Q: What are the two sequences?

A: The target is a serine protease from Flavobacteriaceae, possibly just one domain of it: MKMRLLNVVPVLFVLFLSSCTTDTLEELPIVEADNIVLLESEILEIVNDHRTSLDMNKLLYSTVAYKYANIHTDYMISKGSLSHDNFSSRASSIASEEDVELVAENVAKNYDTAEGAFEGWYNSVNHRKTMEGDFTHTAVSVKKDQNGNFYFTQLFYRK

The starting binder is a nanobody, numbered sequentially rather than by an antibody scheme: QVQLVESGGGLVRTGGSLRLSCAASGSISSTSFMKWYRQAPGLQREWIATITSSGYVRYASSVEGRFTGSRENEETVYLYLNNLEPEDTAVYYCEVSNVLTQTSYWGQGTQVTVSS

Structure prediction before any mutation:
């Protein structure tokens, strides 16, 4: 009974190595979800309509703010919860790219319309004050998680 | 380059109705918004409605419930003015805006006059 020198130990050892390789897989980078560009544009427009109704300046779109808003939206999706985690780092990164004086952030989830998200922020004193703040630039990130829940980040800065 | 033409203004008595239209001469991006403003004599221009490419309409509180916006197609929107009051007397303007490209185009306006 020596015809099968296929030692189960070598095959199991390869399988164990495959399992160990799987166990040693790093936490993959946060998965980038797809942007809902229409909602992003609608929210920015609604915020600017609101500011105009108060005789305030319209905010300019910023690709730099959009970059960091997207990073944060993907982070919140990965956690399944709202957060301002790493806000100081985002603010410092924006400042290094744009030489800004002030940065602020609004986050939301579980709205499925731009009007709903805006009203959610408007009805919160602190979020409303952020939308009405002395800023010059903004960007909105809207993404959907695997369960169909929308996550929202709006970054604001004064240049 | 986009040109906008408003029409449908006129003289109407209190309680009357008008339909304004705004037509664009050119392609409008799906991320562009067609908006209605008005400017009464001596006052600042007032935003009154925003119409998305999907036809969703947002209104200023001053006109909500009396005015109705709609989109016929990508280049034409309407504003139905109902239960008009003398305070609605203004030049009504259409704007096409795109915040991503930072573009804004204005029409020349159409006069609405509401008499007692």
């Amino acid at each position: 009974m020596k015809m099968r020198l296929l030692n189960v130990v070598p095959v199991l050892f390869v399988l164990f190595l495959s399992s160990c390789t799987t166990d040693t897989l790093e936490e993959l980078p946060i998965v980038e979800a797809d942007n809902i560009v229409l909602l992003e544009s609608e929210i920015l427009e609604i915020v600017n309509d609101h500011r105009t109704s108060l005789d305030m300046n319209k905010l300019l779109y910023s690709t730099v703010a959009y970059k960091y808003a997207n990073i944060h939206t993907d982070y919140m999706i990965s956690k399944g919860s709202l957060s301002h985690d790493n806000f100081s780092s985002r603010a410092s990164s924006i400042a290094s790219e744009e030489d800004v004086e002030l940065v602020a952030e609004n986050v939301a989830k579980n709205y499925d319309t731009a009007e709903g998200a805006f009203e959610g922020w408007y009805n919160s004193v602190n979020h409303r004050k952020t939308m009405e703040g002395d800023f010059t630039h903004t960007a909105v990130s809207v993404k959907k998680d695997q369960n169909g829940n929308f996550y929202f980040t709006q970054l604001f800065y004064r240049k | 380059q986009v040109q906008l033409v408003e029409s449908g203004g006129g003289l109407v008595r209190t309680g009357g109705s008008l339909r304004l239209s705004c037509a664009a001469s050119g392609s409008i991006s799906s991320t562009s918004f067609m908006k209605w403003y008005r400017q009464a004599p001596g006052l600042q221009r007032e935003w009154i409605a925003t119409i998305t490419s999907s036809g969703y309409v947002r209104y200023a509180s001053s006109v909500e419930g009396r005015f109705t916006g709609s989109r016929e197609n990508e280049e034409t929107v309407y504003l139905y003015l109902n239960n008009l009051e003398p305070e609605d007397t203004a030049v009504y303007y259409c704007e096409v805006s795109n915040v991503l490209t930072q573009t804004s185009y204005w029409g020349q306006g159409t006069q609405v006059t509401v008499s007692s």

Q: Where does it sit?

A: Against an acidic helical face bearing target S41, E42, L44, E45, I46 and D49, with E115 and the loop residues K58 and Y61 nearby. All structures and outcomes here come from a prediction model, not measurement, and real binding may differ.

Q: The first candidate makes binder changes F33H in CDR1 and Y56H and R58Y in CDR2. What do the old residues touch?

A: F33 lies against target S41, E42 and E45, Y56 against E115, and R58 against I46. The candidate is a far poorer predicted binder, with no reliable placement. Any of these changes could be responsible.

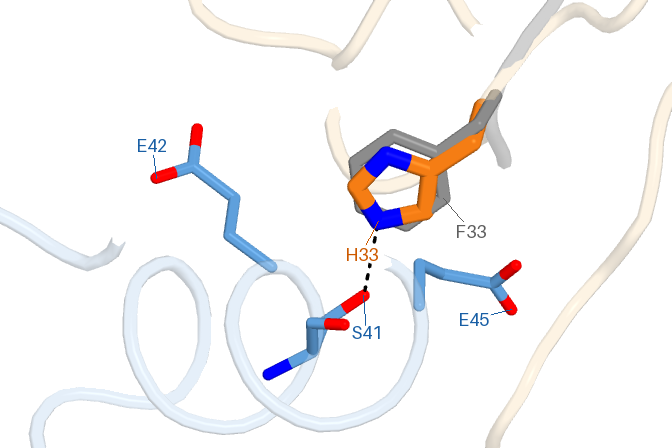
F33H beside target S41, E42 and E45, with the old side chain gray, the new one orange and target residues blue. The close-ups each come from a single predicted structure, whose polar contacts are dashed; the text goes by what most predictions agree on, which may be fewer bonds.

Q: And R58M alone, replacing the arginine on target I46?

A: It is expected to reduce affinity, and its position on the target is uncertain. Methionine is long but neutral, so arginine's charge may matter on this acidic surface.

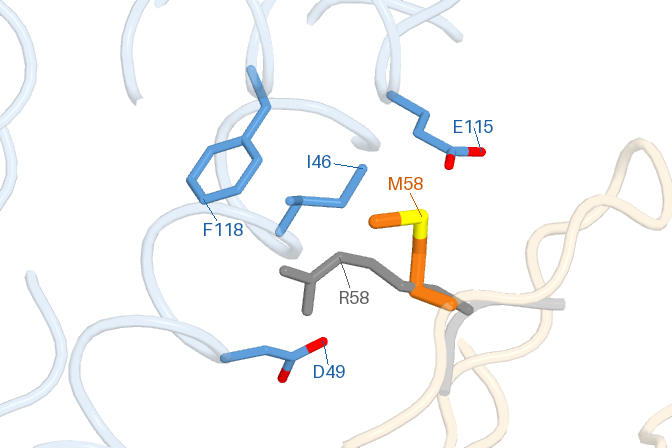
R58M with target I46, D49, E115 and F118.

Q: What about V99S in CDR3, where valine rests on target L44?

A: This is predicted to bind much more tightly and becomes the working design. Serine keeps the L44 contact and adds backbone and side-chain hydrogen bonds with target E45, which probably explain the gain in this setting.

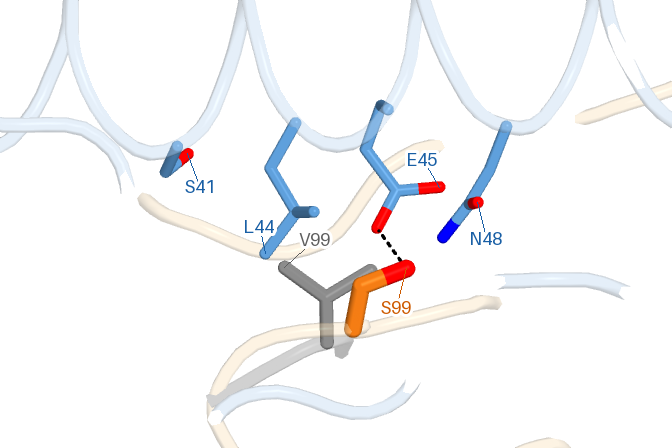
V99S with target S41, L44, E45 and N48.

Q: What does K35D do in CDR1?

A: K35 forms salt bridges with target E45 and D49, though it also sits near target K58. The change is expected to hurt greatly, and no dependable pose emerges. Aspartate would likely repel the acids that lysine attracts.

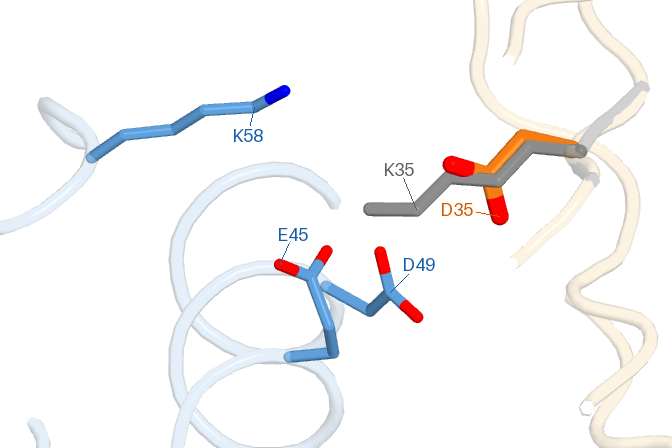
K35D, laid onto the earlier design's pose, with target E45, D49 and K58.

Q: How do T50K and S54R fare together in CDR2?

A: T50 hydrogen-bonds to target D49, and S54 grazes E42. The pair badly underperforms in silico, with no clear placement. Positive charge might seem suited to these acids, but the long side chains may not fit.

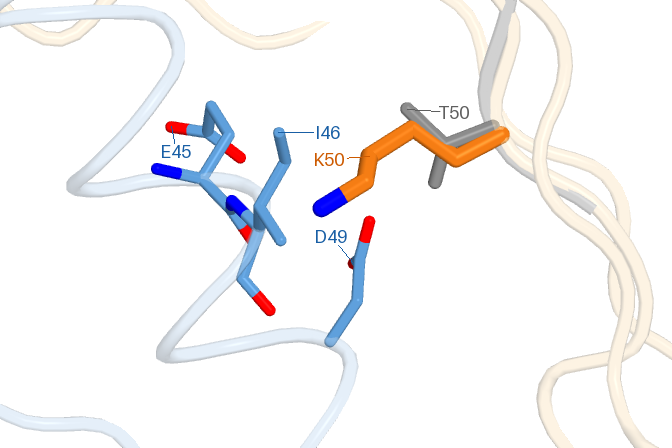
T50K, laid onto the earlier design's pose, with target E45, I46 and D49.

Q: What if S30L and S32D in CDR1 accompany the reversal S99V?

A: S30 brushes target L38, S32 has no consistent partner, and S99 bonds with E45. The result is a better predicted binder and the new working design. V99 packs against target S41, L44 and E45, while L30 and D32 make little or no contact. Binder T50 gains packing on target E45, and binder T52 bonds with target E42. Since valine fared worse than serine earlier, the CDR1 pair probably supplies the benefit, perhaps by reseating the loops.

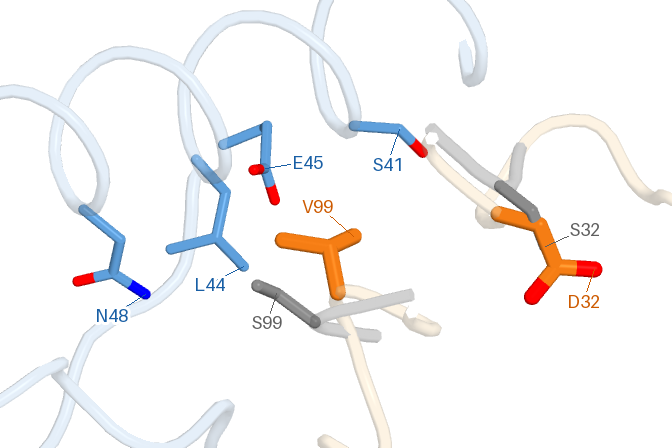
S99V and S32D with target S41, L44, E45 and N48.

Q: What about T50L, T52N and S53D in CDR2?

A: T50 and T52 hydrogen-bond to target D49 and E42 respectively, and S53 skims L38 and E42. Predicted binding is far weaker, and the pose is unresolved. Leucine cannot bond to D49 through its side chain, and aspartate brings negative charge near E42; either could contribute.

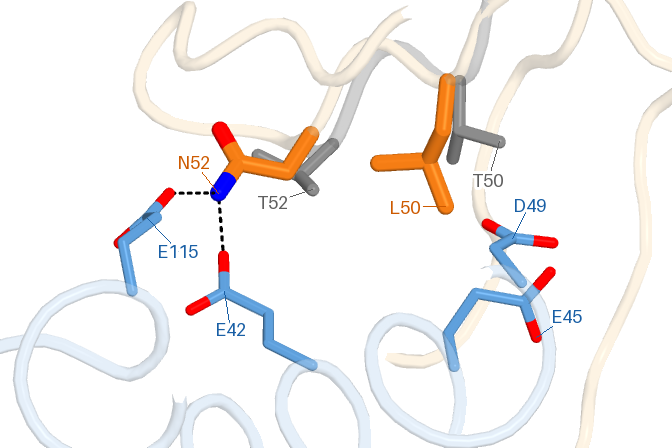
T50L and T52N with target E42, E45, D49 and E115.

Q: And the reversals L30S and D32S, with V57I in CDR2?

A: L30 lightly touches target L38 and S41; the others have no steady partner. This is expected to reduce affinity sharply. S30 only grazes target L38, and binder T52 loses its bond to target E42. That fits an indirect benefit from the CDR1 pair, though V57I may also matter.

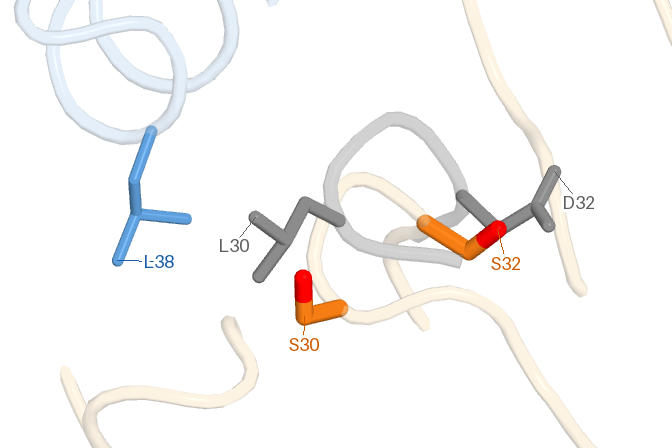
L30S and D32S with target L38.

Q: What happens with T52G and S53L?

A: T52 packs against and bonds with target E42, while S53 brushes L38 and E42. The candidate outperforms in silico and becomes the working design. Both new residues make only light contact, but binder S54 gains a backbone hydrogen bond with target E42, and binder Y56 now packs on that glutamate. Glycine may let CDR2 settle closer, although its effect is not separated from leucine's.

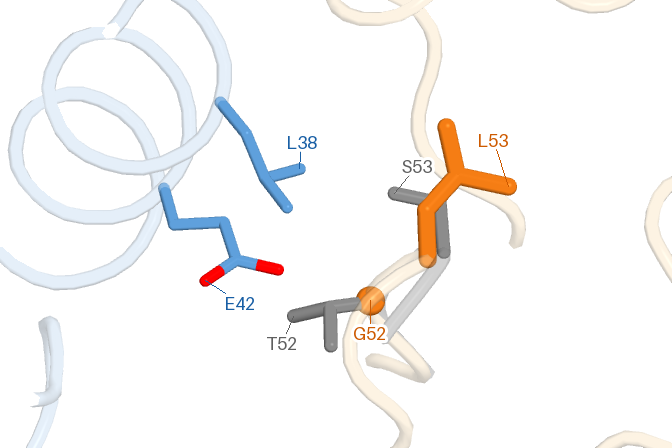
T52G and S53L with target L38 and E42.

Q: What about S54E, where serine bonds to target E42 through backbone and side chain?

A: It is a much poorer predicted binder. The glutamate lies against target L38 instead, and the E42 bonds disappear, plausibly because the acids repel.

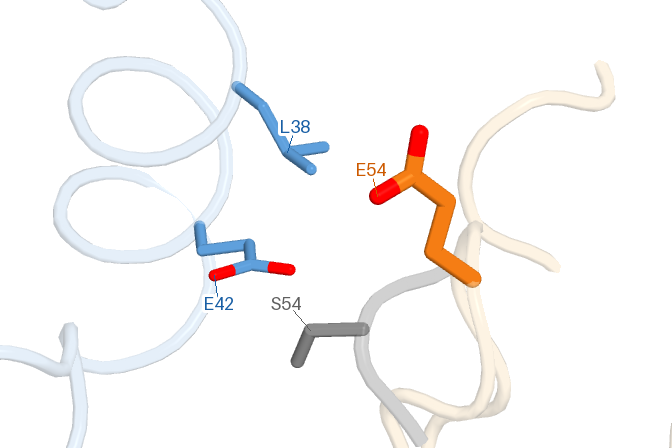
S54E with target L38 and E42.

Q: How about F33L with Y56K?

A: F33 covers target S41, E42 and E45, and Y56 covers E42, I46 and E115. The changes are expected to hurt severely, leaving no trustworthy pose. Losing broad aromatic surfaces may be the cause, but the blame cannot be divided.

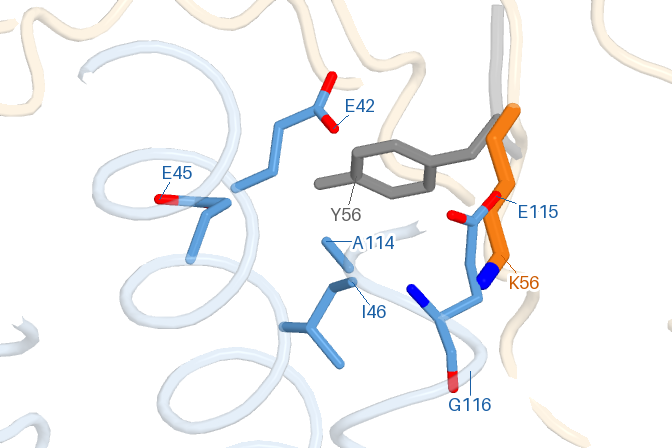
Y56K, laid onto the earlier design's pose, with target E42, E45, I46, A114, E115 and G116.

Q: And F33W, another ring against target S41, E42 and E45?

A: It is predicted to bind far more weakly. Tryptophan hydrogen-bonds to S41 and still packs on both glutamates, so the contacts do not explain the drop. The space may suit phenylalanine's size and shape.

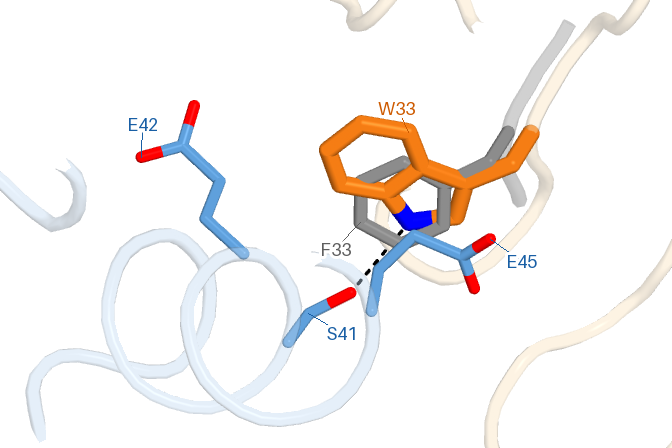
F33W with target S41, E42 and E45.

Q: What of G52H and L53W, with Q102E in CDR3?

A: G52 grazes target E42, L53 grazes L38 and E42, and Q102 hydrogen-bonds to the backbone of L59. The trio greatly underperforms in silico. H52 reaches target E42 and I46, W53 only brushes L38, and E102 loses its partner. Binder S54 loses its backbone bond to target E42 and binder Y56 its packing there, suggesting that added bulk displaces CDR2.

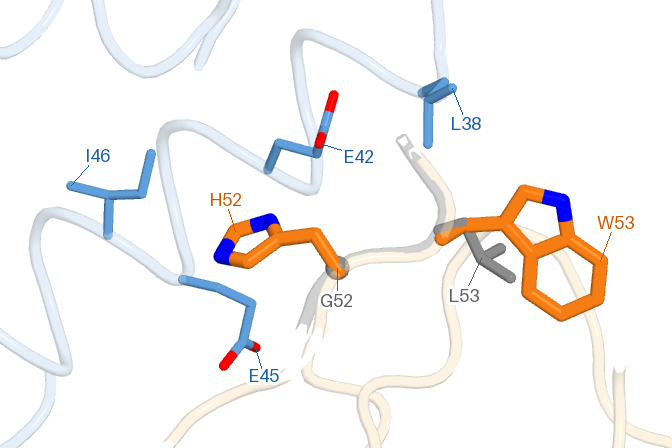
G52H and L53W with target L38, E42, E45 and I46.

Q: And G52N alone, replacing that glycine beside target E42?

A: A large loss of affinity is expected. Asparagine bonds to target E115, but the same S54 and Y56 contacts with target E42 vanish. This supports the idea that binder position 52 serves best by leaving room.

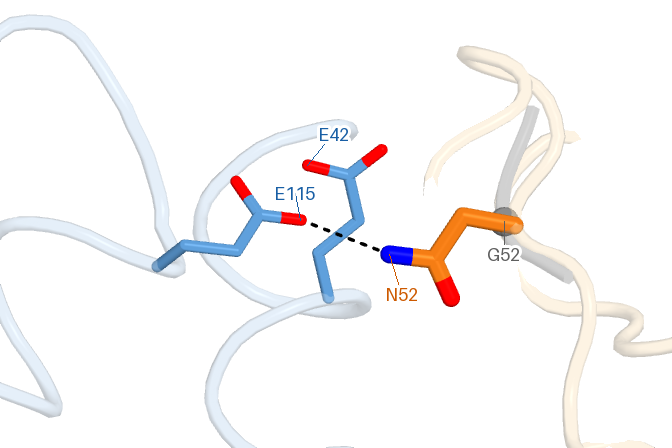
G52N with target E42 and E115.

Q: What about L53G and R58Q, with L100Y in CDR3?

A: L53 skims target L38 and E42, R58 rests on I46, and L100 on Y61. This is a far poorer predicted binder. G53 loses contact, Q58 stays on target I46, and Y100 keeps Y61 while bonding to the backbone of S41. Losing arginine's charge may contribute, as with R58M, but is not isolated here.

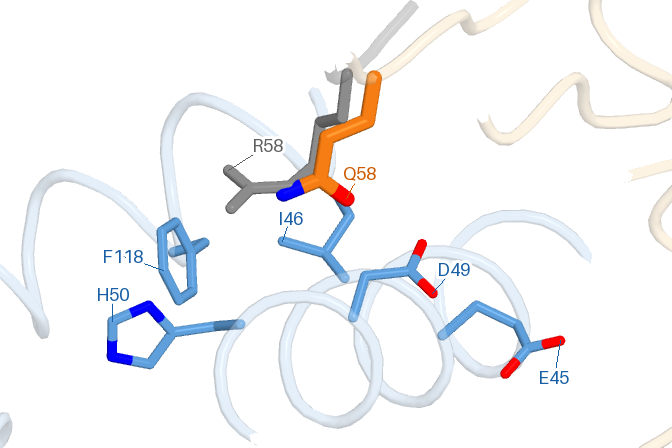
R58Q with target E45, I46, D49, H50 and F118.

Q: How do V99T and L100V fare?

A: V99 packs against target S41, L44 and E45, and L100 against Y61. Together they are expected to hurt considerably. T99 hydrogen-bonds to target E45 and N48, and V100 retains Y61, but binder S54 and Y56 lose contacts. A hydroxyl at 99 helped earlier, so threonine's shape, the shorter V100 or the changed surroundings may be responsible.

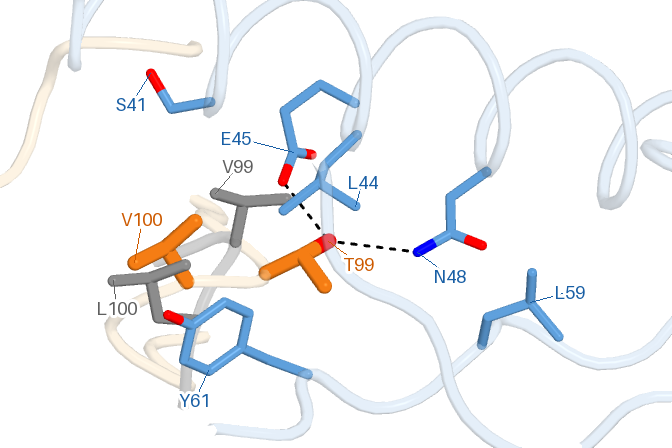
V99T and L100V with target S41, L44, E45, N48, L59 and Y61.

Q: What about Y56I, where tyrosine spans target E42, I46 and E115?

A: The candidate is predicted to bind much more weakly. Isoleucine keeps only E115, probably because it lacks the ring's reach.

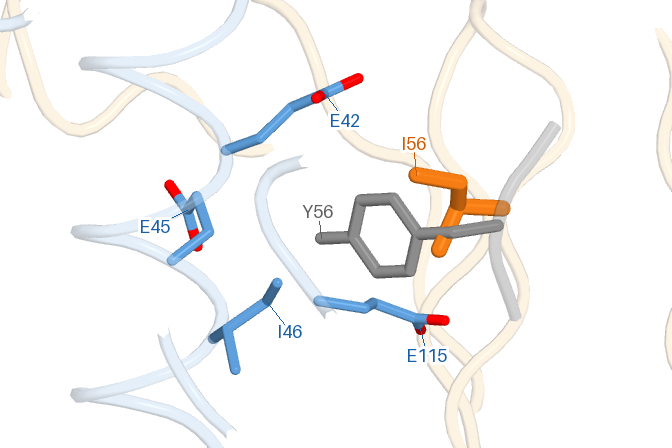
Y56I with target E42, E45, I46 and E115.

Q: And K35R, T50I and L53I?

A: K35 pairs with target E45 and D49, T50 bonds to D49, and L53 brushes L38 and E42. The combination underperforms heavily in silico. R35 keeps only the E45 salt bridge, I50 packs on E45, and I53 grazes L38. Neither R35 nor I50 holds target D49, a likely cost.

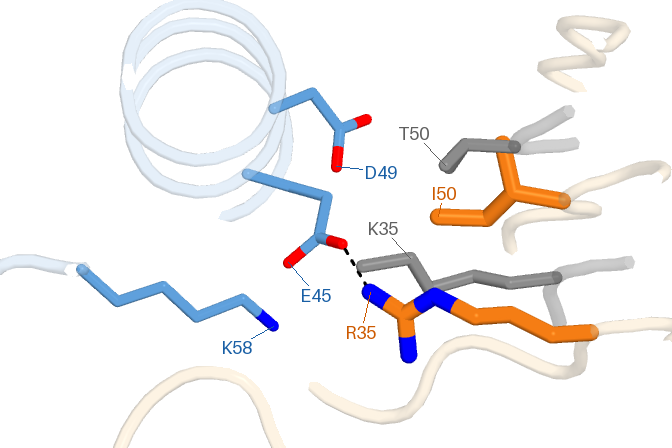
K35R and T50I with target E45, D49 and K58.

Q: Which design is best overall?

A: The working design carrying S30L, S32D, T52G and S53L, a far better predicted binder than the start, with a confidently modelled interface: QVQLVESGGGLVRTGGSLRLSCAASGSISLTDFMKWYRQAPGLQREWIATIGLSGYVRYASSVEGRFTGSRENEETVYLYLNNLEPEDTAVYYCEVSNVLTQTSYWGQGTQVTVSS

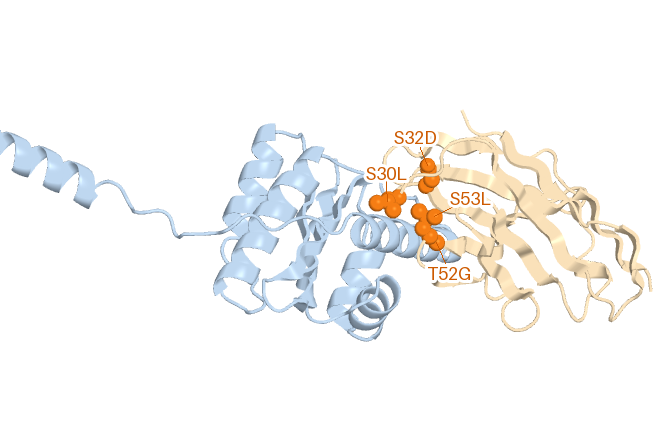
The whole final complex, target pale blue and binder pale orange, with side chains that differ from the start as orange spheres.

Q: What does this target want from a binder?

A: The predictions favor lysine at binder 35 for target E45 and D49, with threonine at 50 also bonding to D49. They favor phenylalanine at 33 and tyrosine at 56 lying across the helix, arginine at 58 on target I46, and glycine at 52 with serine at 54 to accommodate target E42.

Toward the edges, binder L30 meets target V37, V99 covers L44, L100 rests on Y61, and Q102 bonds to the L59 backbone. Serine also suits 99 in the starting background, while L30 with D32, and L53 with G52, are supported only in combination.

The predictions disfavor acids at binder 35 or 54, added bulk at 33 or 52, and removing the ring at 56 or the charge at 58. An extra hydrogen bond is no guarantee of tighter predicted binding, especially when neighboring contacts are lost.